# Refining an Antibody Fv Against a RelE Toxin, Round by Round

The target is the addiction module toxin RelE from the Parcubacteria group. RelE-family toxins are best known for cutting messenger RNA on the ribosome.

Target sequence: MEIVFSNARAQKFFENIDKHIRPRVVRGLELLERYGNALGMPHSKALGGGLFELRIIGITHIRFVYAFSRNRIFILHIFHKKTVRIAQHDIAYARAQFKAWRRGIA

The binder is an antibody Fv, a heavy variable domain (VH) paired with a light one (VL).

Starting binder, VH and VL: VH: EVQLVESGAEVKKPGSSVKVSCKASGGSFSNGAYTWVRQAPGQGLEWVGGFIPKAVGGNYAQKFQGRVTITADESTSTAYMELTSLTSEDTAVYYCARGENPFGGWFDPWGQGTLVTVSS VL: DIQLTQSPSSLSASVGDRVTITCQASQDIFDSLNWYQQKPGKAPNLLIYDADELHTGVPSRFRGSGSGTDFTFTISSLQPEDIATYYCQQHYDYPPTFGQGTRLEIK

Predicted starting complex, target first:
């Protein structure tokens, strides 16, 4: 499945990821691209509303929120995880990005 | 626009299998997510499973896991759903639909439905 | 699985009437609810997605509203061609599930 960054904020975050951890991040995205909708725990967790959290093994401070649309994977939000659980405002932001995308294809 | 045409009605005996087809036209088959929803006579709608052509496996509702397989033939733009170990409870109209994604989302468009009757 | 309960199960109304159908989810699904129309002998058609967004080509007499657990589908002025069964469907959590349907008849 092709991975697409749904917005410039997410793409810029990805481009600025520290070069020392970037190979692990890229490897996590390659797993997502390869397994798509079959990717499960520990790498992926459903968040509801068609949203999923991608977890990169060995990296605990960065999280990706993504969704599926047709045959593609949309990276909706990338952020620094400041607590054990994802903050509600990060989930709400990702949900809003996905809703805007759905309006554009409806 | 994508249009979906399904195979004709089938009558099956308990314990047998059925394989129904869904031919897509008017759009890119490889870029779609395809799903099956069934409706028993006089009953509501039930999601069976979803599939993306060339993806790694399909997603199936728990009650169908192990009995259903959704596959595709890119050369004919046709998806197939095979349901095994049929019982009378499997008598239904089987609709194919294009899903927003392999887990569901919205369903649009729909095929015309294939009636599968399972009787002894 | 998320259960959706529609009310009423059936109703009759006259042409020109305002028709209201409700859908209640067994948990908070935010706005992840769609509405479908199924005319007798036909496949369902998508009318409304994400609670209140009208699908392309759907007449403006159809409207959806609600969030959380309580959702409403309204036809502002019933037409003869609106004879159908109406279904709500959630896409908040796997697997997608449907309400039991509401059969609408014209008096």
């Amino acid at each position: 499945m092709e991975i697409v960054f749904s917005n410039a904020r997410a793409q810029k975050f990805f481009e600025n990821i520290d070069k020392h951890i970037r190979p692990r991040v890229v490897r996590g995205l390659e797993l997502l691209e390869r397994y798509g909708n079959a990717l499960g725990m520990p790498h992926s967790k459903a968040l509801g509303g068609g949203l999923f959290e991608l977890r990169i093994i060995g990296i605990t401070h960065i999280r990706f929120v993504y969704a599926f649309s047709r045959n593609r994977i949309f990276i909706l939000h990338i952020f620094h995880k400041k607590t054990v659980r994802i903050a509600q405002h990060d989930i709400a932001y990702a949900r809003a990005q996905f809703k805007a995308w759905r309006r554009g294809i409806a | 626009e994508v249009q979906l045409v399904e195979s004709g009605a089938e009558v099956k005996k308990p314990g047998s299998s059925v394989k129904v087809s869904c031919k897509a036209s008017g759009g890119s088959f490889s870029n779609g997510a395809y799903t099956w929803v069934r409706q028993a006579p006089g009953q509501g709608l039930e999601w069976v499973g979803g599939f993306i052509p060339k993806a790694v496996g399909g997603n199936y509702a728990q009650k169908f896991q192990g009995r259903v397989t959704i596959t595709a033939d890119e050369s004919t733009s046709t998806a197939y759903m095979e349901l095994t170990s049929l019982t009378s409870e499997d008598t239904a109209v089987y609709y194919c639909a294009r899903g927003e994604n392999p887990f569901g989302g919205w369903f649009d468009p729909w095929g015309q439905g294939t009636l599968v009757t399972v009787s002894s | 699985d998320i259960q959706l309960t529609q009310s009423p199960s059936s109703l009759s109304a006259s042409v020109g009437d305002r028709v209201t159908i409700t859908c209640q989810a067994s948990q908070d699904i935010f706005d992840s609810l769609n509405w479908y129309q199924q005319k007798p002998g036909k496949a369902p058609n998508l009318l409304i997605y994400d609670a209140d967004e009208l699908h392309t080509g759907v007449p403006s007499r159809f409207r959806g509203s609600g969030s959380g657990t309580d959702f409403t589908f309204t036809i502002s002025s019933l037409q003869p061609e609106d004879i159908a069964t109406y279904y709500c469907q959630q896409h908040y959590d796997y697997p997608p599930t449907f309400g039991q349907g509401t059969r609408l008849e014209i008096k």

Residues are numbered sequentially along each chain, not by an antibody scheme. Every structure and every outcome below is computed; nothing has been measured in the lab.

## The site and the starting contacts

The site on the target is strongly basic: K45, R70, R95, K99, R102 and R103 all contribute positive charge. Between them lie greasy residues (L51, F52, F68, I91, I105) and a flat glycine stretch, G48 to G50.

In the starting model, VL supplies acids: D31 forms a salt bridge with K99, D50 with R102, and E53 with R103. VL F30 rests on R95, and VL Y92 covers G48 and G49. On VH, E100 pairs with R102, F103 sits against N37, F52 and F68, and W106 covers R102, I105 and A106.

Each round tries one or more mutations on the parent, the best design so far. A mutation that is not adopted is dropped before the next round.

## CDR-H3, CDR-H1 and the light-chain edge

Round 1 takes two CDR-H3 positions. VH N101->Q + F103->S, compared with the parent, is predicted to reduce affinity for the target by a large margin, so the parent stays. In the parent, N101 touches F68 while F103 spans N37, F52 and F68. The variant's modelled pose is too uncertain to read new contacts. One likely factor is that serine is small and polar, a weak substitute for an aromatic ring beside two phenylalanines, but the pair cannot be separated.

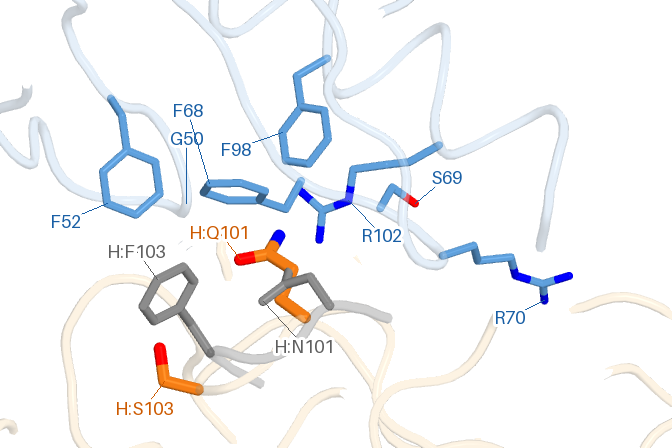
VH N101->Q + F103->S near target F52, F68 and R70, with the old side chains gray, the new ones orange and the target's residues blue. Dashes in these pictures mark polar contacts in a single prediction; some don't hold up in repeat predictions, and the text doesn't count them.

Round 2 pairs CDR-H1 with CDR-L3. VH S30->R + VL Y92->Q seems, in the model, to diminish affinity greatly, and the parent is kept. S30 only grazes N71, whereas Y92 lies on G48 and G49 and shares a backbone-to-backbone hydrogen bond with G49. No reliable pose emerges for the variant. Arginine probably suits this basic site poorly, since it adds more positive charge, and glutamine gives up the tyrosine ring.

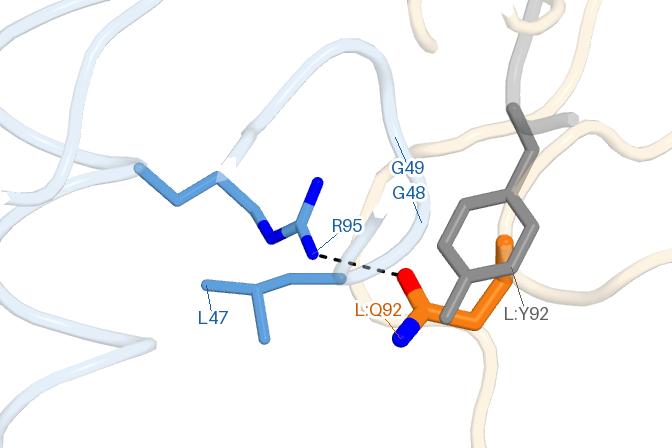
VL Y92->Q beside target G48, G49 and R95.

Round 3 returns to F103 and adds a CDR-L1 position. Change: VH F103->Y + VL D31->L. Predicted effect on the binder's hold on the target: much looser, so neither mutation is carried forward. Tyrosine keeps the ring at 103 and adds a hydroxyl. Leucine at VL 31 has no charge, so it cannot form the salt bridge that D31 makes with K99. That loss is a plausible cause, though the new pose is not dependable and the mutations were tested together.

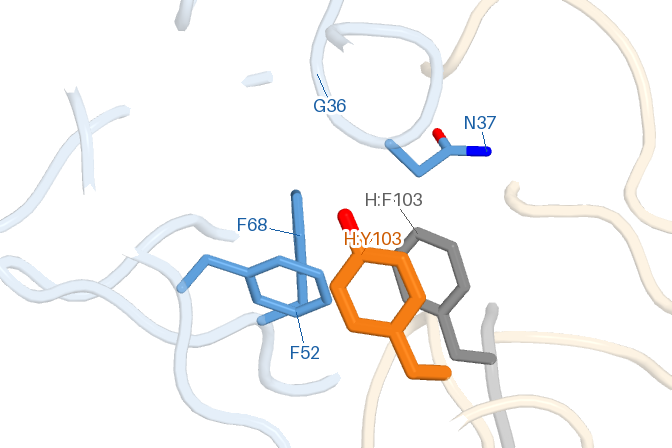
VH F103->Y near target N37, F52 and F68, with the variant laid onto the earlier design's pose.

Round 4 trims two neighbors in CDR-H3. Within the binder, the VH P102->A + F103->G change decreases its predicted affinity for the target, again by a lot, and the parent stands. P102 leans on N37, and F103 on N37, F52 and F68. Both replacements are smaller, so this parent probably loses nonpolar surface there. The model does not place the altered loop with confidence.

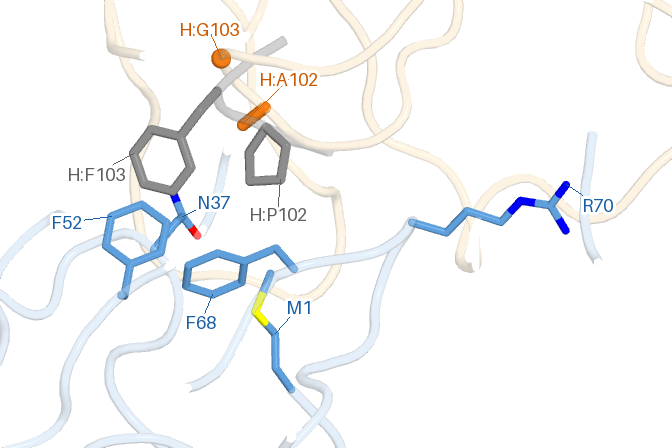
VH P102->A + F103->G near target N37, F52 and F68, with the variant laid onto the earlier design's pose.

Round 5 combines CDR-H1 with a VL framework position. VH S30->R + VL Y49->N, compared with the parent, is predicted to reduce affinity for the target substantially; the parent is unchanged. Y49 rests on A106, at the target's C-terminal end. Asparagine is smaller and more polar, so it probably covers that alanine less well, while R30 again brings positive charge to a basic site. The uncertain pose leaves their shares unresolved.

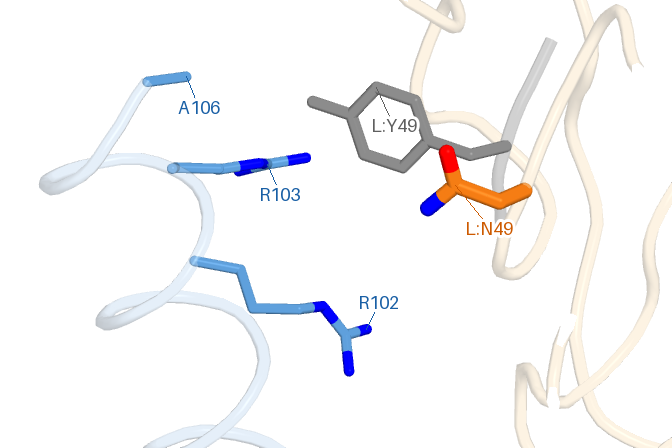
VL Y49->N beside target R102, R103 and A106.

Round 6 tests one position alone. VL Y92->T seems, by prediction, to diminish affinity, a plain loss rather than a drastic one, and the parent remains. Here the effect belongs to position 92 itself. Threonine is much smaller than tyrosine and likely offers less surface to G48 and G49. Whether the backbone hydrogen bond with G49 survives cannot be judged from so unsure a pose.

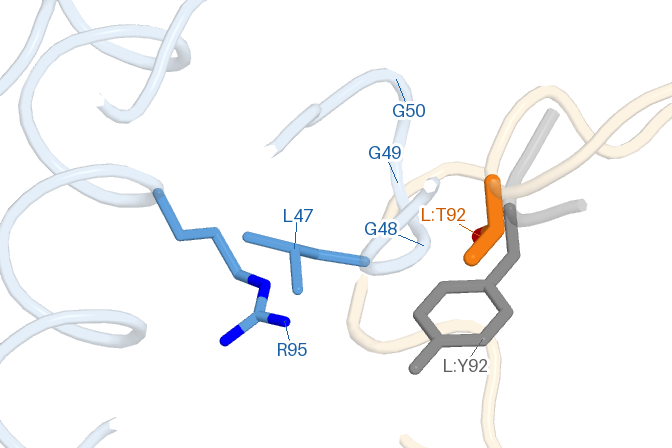
VL Y92->T near target G48, G49 and R95, with the variant laid onto the earlier design's pose.

## CDR-L1 and its heavy-chain partners

Round 7 alters CDR-H1 and CDR-L1. Change: VH N31->D + VL F30->W. Predicted effect on the binder's hold on the target: tighter, a plain gain, and this pair becomes the new parent. F30 touched only R95; W30 reaches G48, G49, L51, I91 and R95. VL D31 now bridges R95 as well as K99. VH D31 has a backbone-to-backbone hydrogen bond with N71, in place of N31's earlier hydrogen bond and packing there. Tryptophan's larger aromatic surface is a likely contributor, but the two mutations are not tested apart.

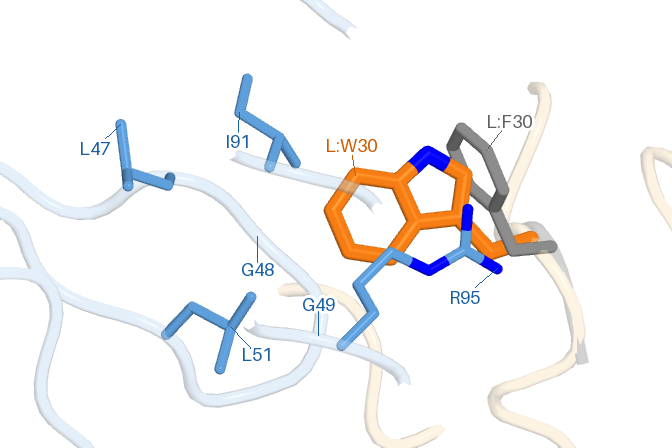
VL F30->W across target G48, G49, L51, I91 and R95.

Round 8 changes both CDR-L1 residues. Within the binder, the VL W30->D + D31->Y change decreases its predicted affinity for the target sharply, so the parent holds. The parent's W30 covers the glycines, L51, I91 and R95, while D31 bridges R95 and K99. Aspartate at 30 lacks the broad ring, and tyrosine at 31 lacks the negative charge; either loss could matter. The variant's own contacts are too uncertain to interpret.

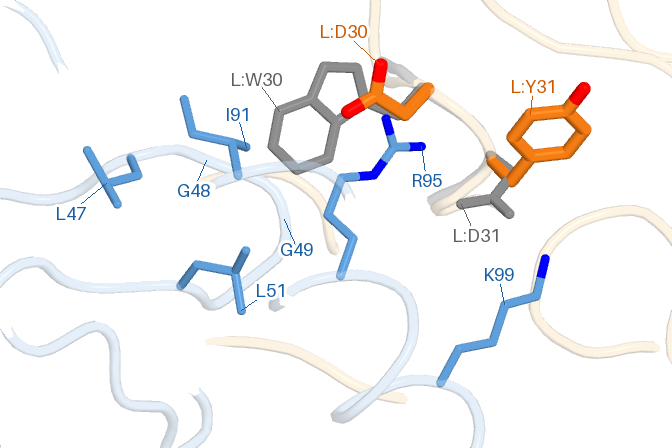
VL W30->D + D31->Y near target L51, I91, R95 and K99, with the variant laid onto the earlier design's pose.

Round 9 brings back the starting residue at VL 30 and empties VH 103. VH F103->G + VL W30->F, compared with the parent, is predicted to reduce affinity for the target by a wide margin, and the parent is retained. Phenylalanine is aromatic but smaller than tryptophan, and glycine removes the ring that touches N37, F52 and F68. Less aromatic surface on both chains is a reasonable explanation, although the pose is unreliable and the round cannot assign shares.

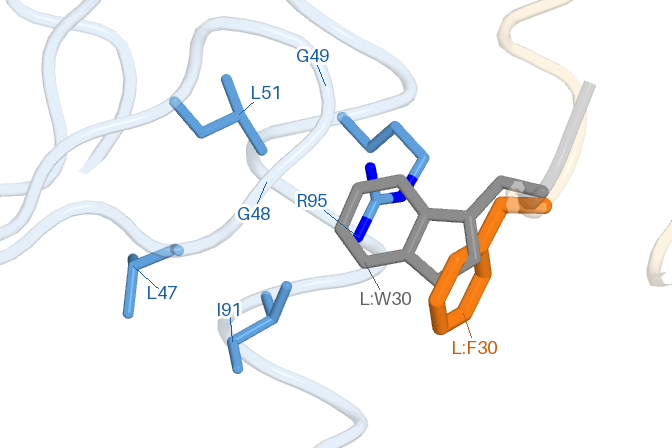
VL W30->F beside target G48, L51, I91 and R95.

## CDR-H2, CDR-L3 and the F52 patch

Round 10 changes CDR-H2 and CDR-L3. VH F51->P + VL Y92->M seems, in the model, to enhance affinity, a plain gain, and the pair forms the new parent. F51 had no steady contact, and P51 only brushes N37. M92 keeps both the packing on G48 and the backbone hydrogen bond with G49. Nearby, VH P53 now meets F52, K54 gains a backbone-to-backbone hydrogen bond with N37, and VH D31 rests on R70. In exchange, I52 leaves N71, N59 loses its hydrogen bond to N37, and E100 loses its backbone hydrogen bond with R70. The new CDR-H2 contacts may account for the gain, but neither mutation can claim it.

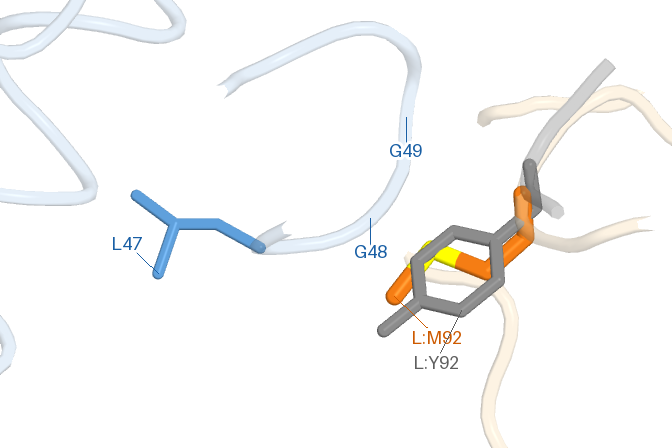
VL Y92->M beside target L47, G48 and G49.

Round 11 moves to CDR-H3. Change: VH R98->P + P102->Q. Predicted effect on the binder's hold on the target: much looser, so the parent stays. R98 sits near R70, a like charge, so removing it might have been expected to help. P102 rests on N37 and F68, where polar glutamine is probably a poorer partner for the phenylalanine. With no trustworthy pose, the contacts do not settle the matter.

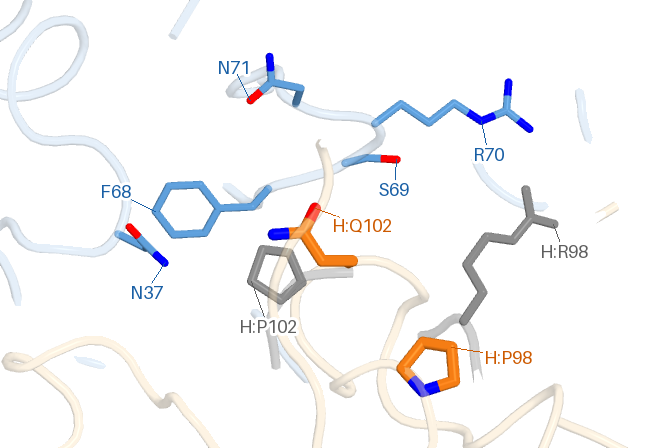
VH R98->P + P102->Q near target N37, F68 and R70.

Round 12 enlarges two side chains. Within the binder, the VH A55->I + VL D31->W change decreases its predicted affinity for the target heavily, and the parent is kept. I55 holds A55's contacts with S44 and F52 and adds K45. W31 lies against R95, A96 and K99 but forms no salt bridge. VH E100 gains one with R102, while P53 leaves F52 and K54 loses its hydrogen bond with N37. The missing negative charge beside R95 and K99 is a likely cause, though not an isolated one.

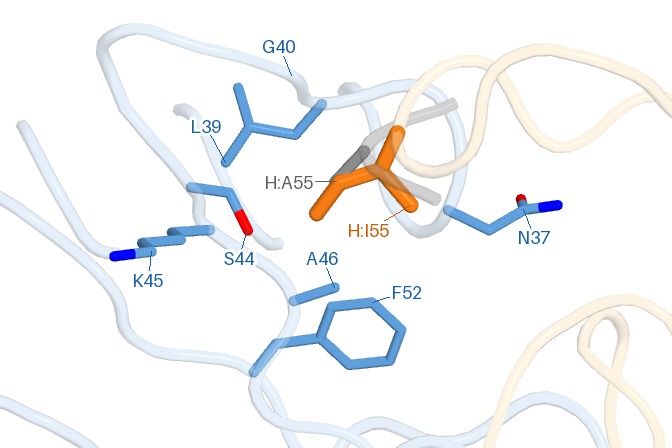
VH A55->I near target S44, K45 and F52.

Round 13 changes CDR-H1 and CDR-H2. VH D31->W + K54->N, compared with the parent, is predicted to reduce affinity for the target strongly; the parent is unchanged. W31 loses the contact with R70 and merely skims N71. N54 loses the backbone hydrogen bond with N37 and the packing on A38. P53 and A55 also come away from F52. E100 gains a salt bridge with R102, which evidently does not compensate. Tryptophan also removes a negative charge near R70, a plausible part of the loss.

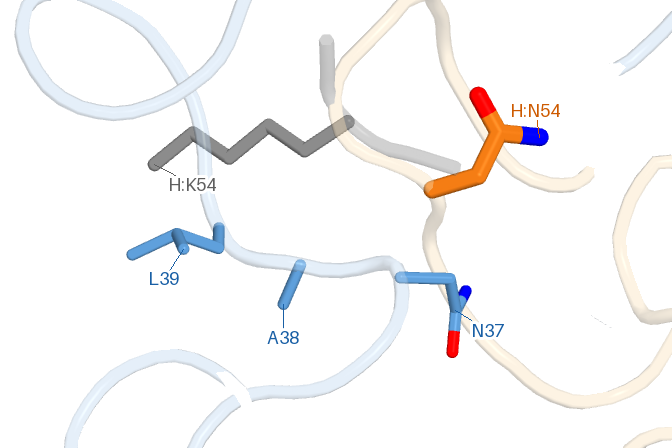
VH K54->N near target N37, A38 and L39.

Round 14 tries another residue at 54 and one at 98. VH K54->Y + R98->L seems, by prediction, to diminish affinity, a plain loss, and the parent remains. Y54 loses the hydrogen bond with N37 and scarcely reaches A38, while L98 has no steady contact. P53 again leaves F52. Removing R98's like charge near R70 does not rescue the pair; the weakened CDR-H2 contacts probably matter more.

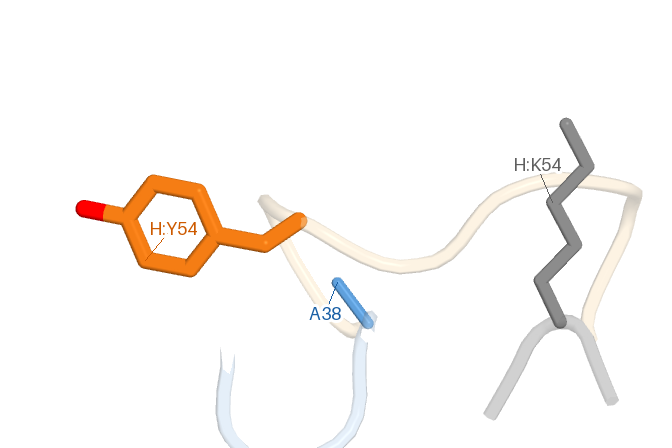
VH K54->Y near target A38, with the old binder laid onto the new pose.

## CDR-H3 again, with CDR-H2

Round 15 is a single mutation. Change: VH F103->G. Predicted effect on the binder's hold on the target: tighter, a plain gain, and G103 enters the parent. By this stage F103 touches only G50, so the ring has little left to lose. G103 makes no steady contact, and P102 gives up N37. Since the listed contacts only shrink, they do not explain the improvement.

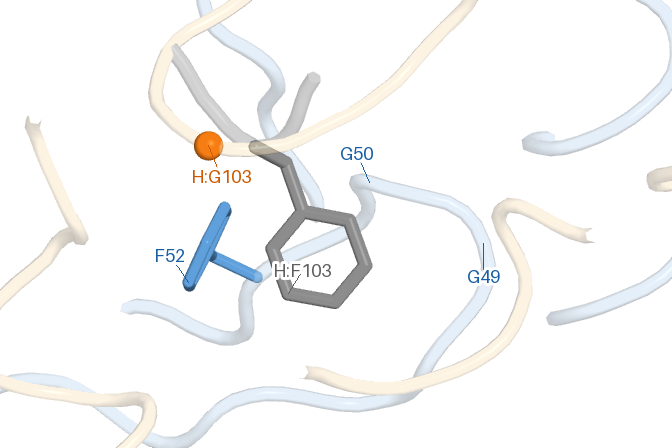
VH F103->G near target G49, G50 and F52.

Round 16 also stands alone. Within the binder, the VH P102->W change decreases its predicted affinity for the target, a plain loss, so P102 stays. Proline touches F68; tryptophan touches G49, G50, F52 and F68, while K54 loses its packing on G40. More contact brings a worse prediction, and the contacts do not say why.

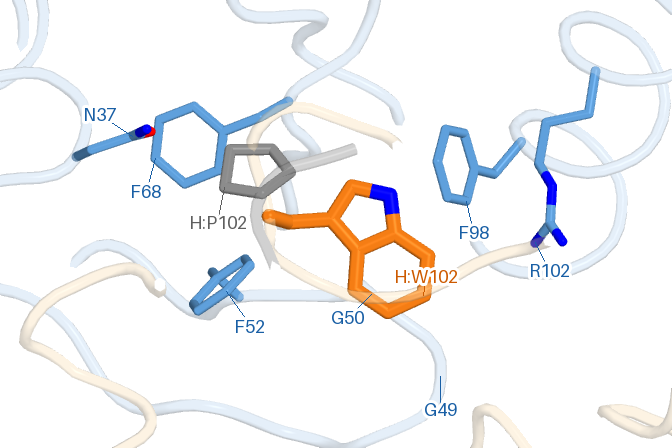
VH P102->W near target G49, G50, F52 and F68.

Round 17 joins CDR-H2 and CDR-L3. VH K54->F + VL M92->Y, compared with the parent, is predicted to reduce affinity for the target by a large margin, and the parent is kept. F54 reaches N37, F52 and F68 but loses K54's backbone hydrogen bond with N37 and its packing on A38 and G40. Y92 makes the same listed contacts as M92. The lost hydrogen bond is therefore a reasonable suspect, not a proven one.

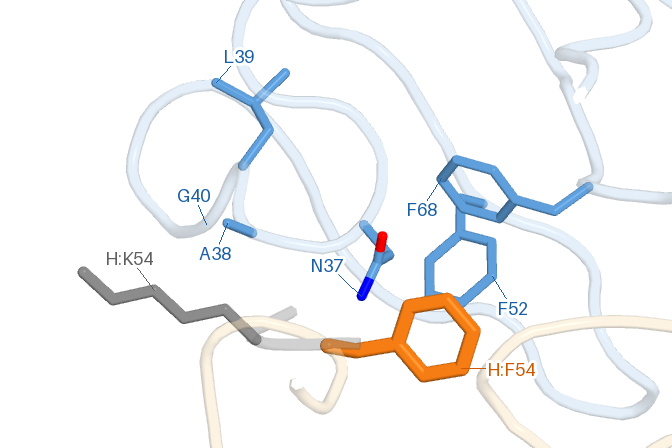
VH K54->F near target N37, A38, G40, F52 and F68.

## The final design

The best design is the parent from round 15. It carries VH N31->D, F51->P and F103->G with VL F30->W and Y92->M, and is predicted to bind far better than the start.

Final binder, VH and VL: VH: EVQLVESGAEVKKPGSSVKVSCKASGGSFSDGAYTWVRQAPGQGLEWVGGPIPKAVGGNYAQKFQGRVTITADESTSTAYMELTSLTSEDTAVYYCARGENPGGGWFDPWGQGTLVTVSS VL: DIQLTQSPSSLSASVGDRVTITCQASQDIWDSLNWYQQKPGKAPNLLIYDADELHTGVPSRFRGSGSGTDFTFTISSLQPEDIATYYCQQHMDYPPTFGQGTRLEIK

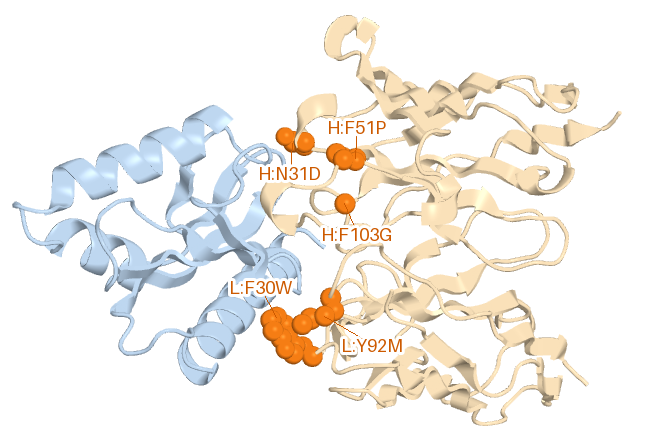
The whole final complex, with the target pale blue, the binder pale orange and the side chains that differ from the start shown as orange spheres.

## What this target wants from a binder

The predictions favor acids facing the basic surface. VL D31 is the best-supported case: leucine, tyrosine and tryptophan there all accompany large predicted losses, though always with a second mutation. VL D50, D52 and E53 also form salt bridges in the final model, with R102, K99 and R103, but were never varied. Extra positive charge looks unwise: both pairs containing VH S30->R fare badly.

At VL 30 they favor a broad aromatic, tryptophan, over G48, G49, L51, I91 and R95. Phenylalanine and aspartate do worse, again in pairs. At VL 92, a sizeable side chain that keeps the G48 and G49 contacts looks suitable. Methionine sits in the best design, threonine alone is a loss, and glutamine falls in a losing pair.

On VH, K54 is worth keeping for its backbone hydrogen bond with N37: asparagine, tyrosine and phenylalanine all lose it, each in a losing pair. P53 and A55 offer compact nonpolar contacts to F52. Proline is favored at 102, where tryptophan alone is worse and alanine and glutamine fall in losing pairs. Position 103 depends on context: glycine helps alone in the later parent, yet appears in losing pairs earlier. The broader caution is that added contact is no guarantee of better predicted binding.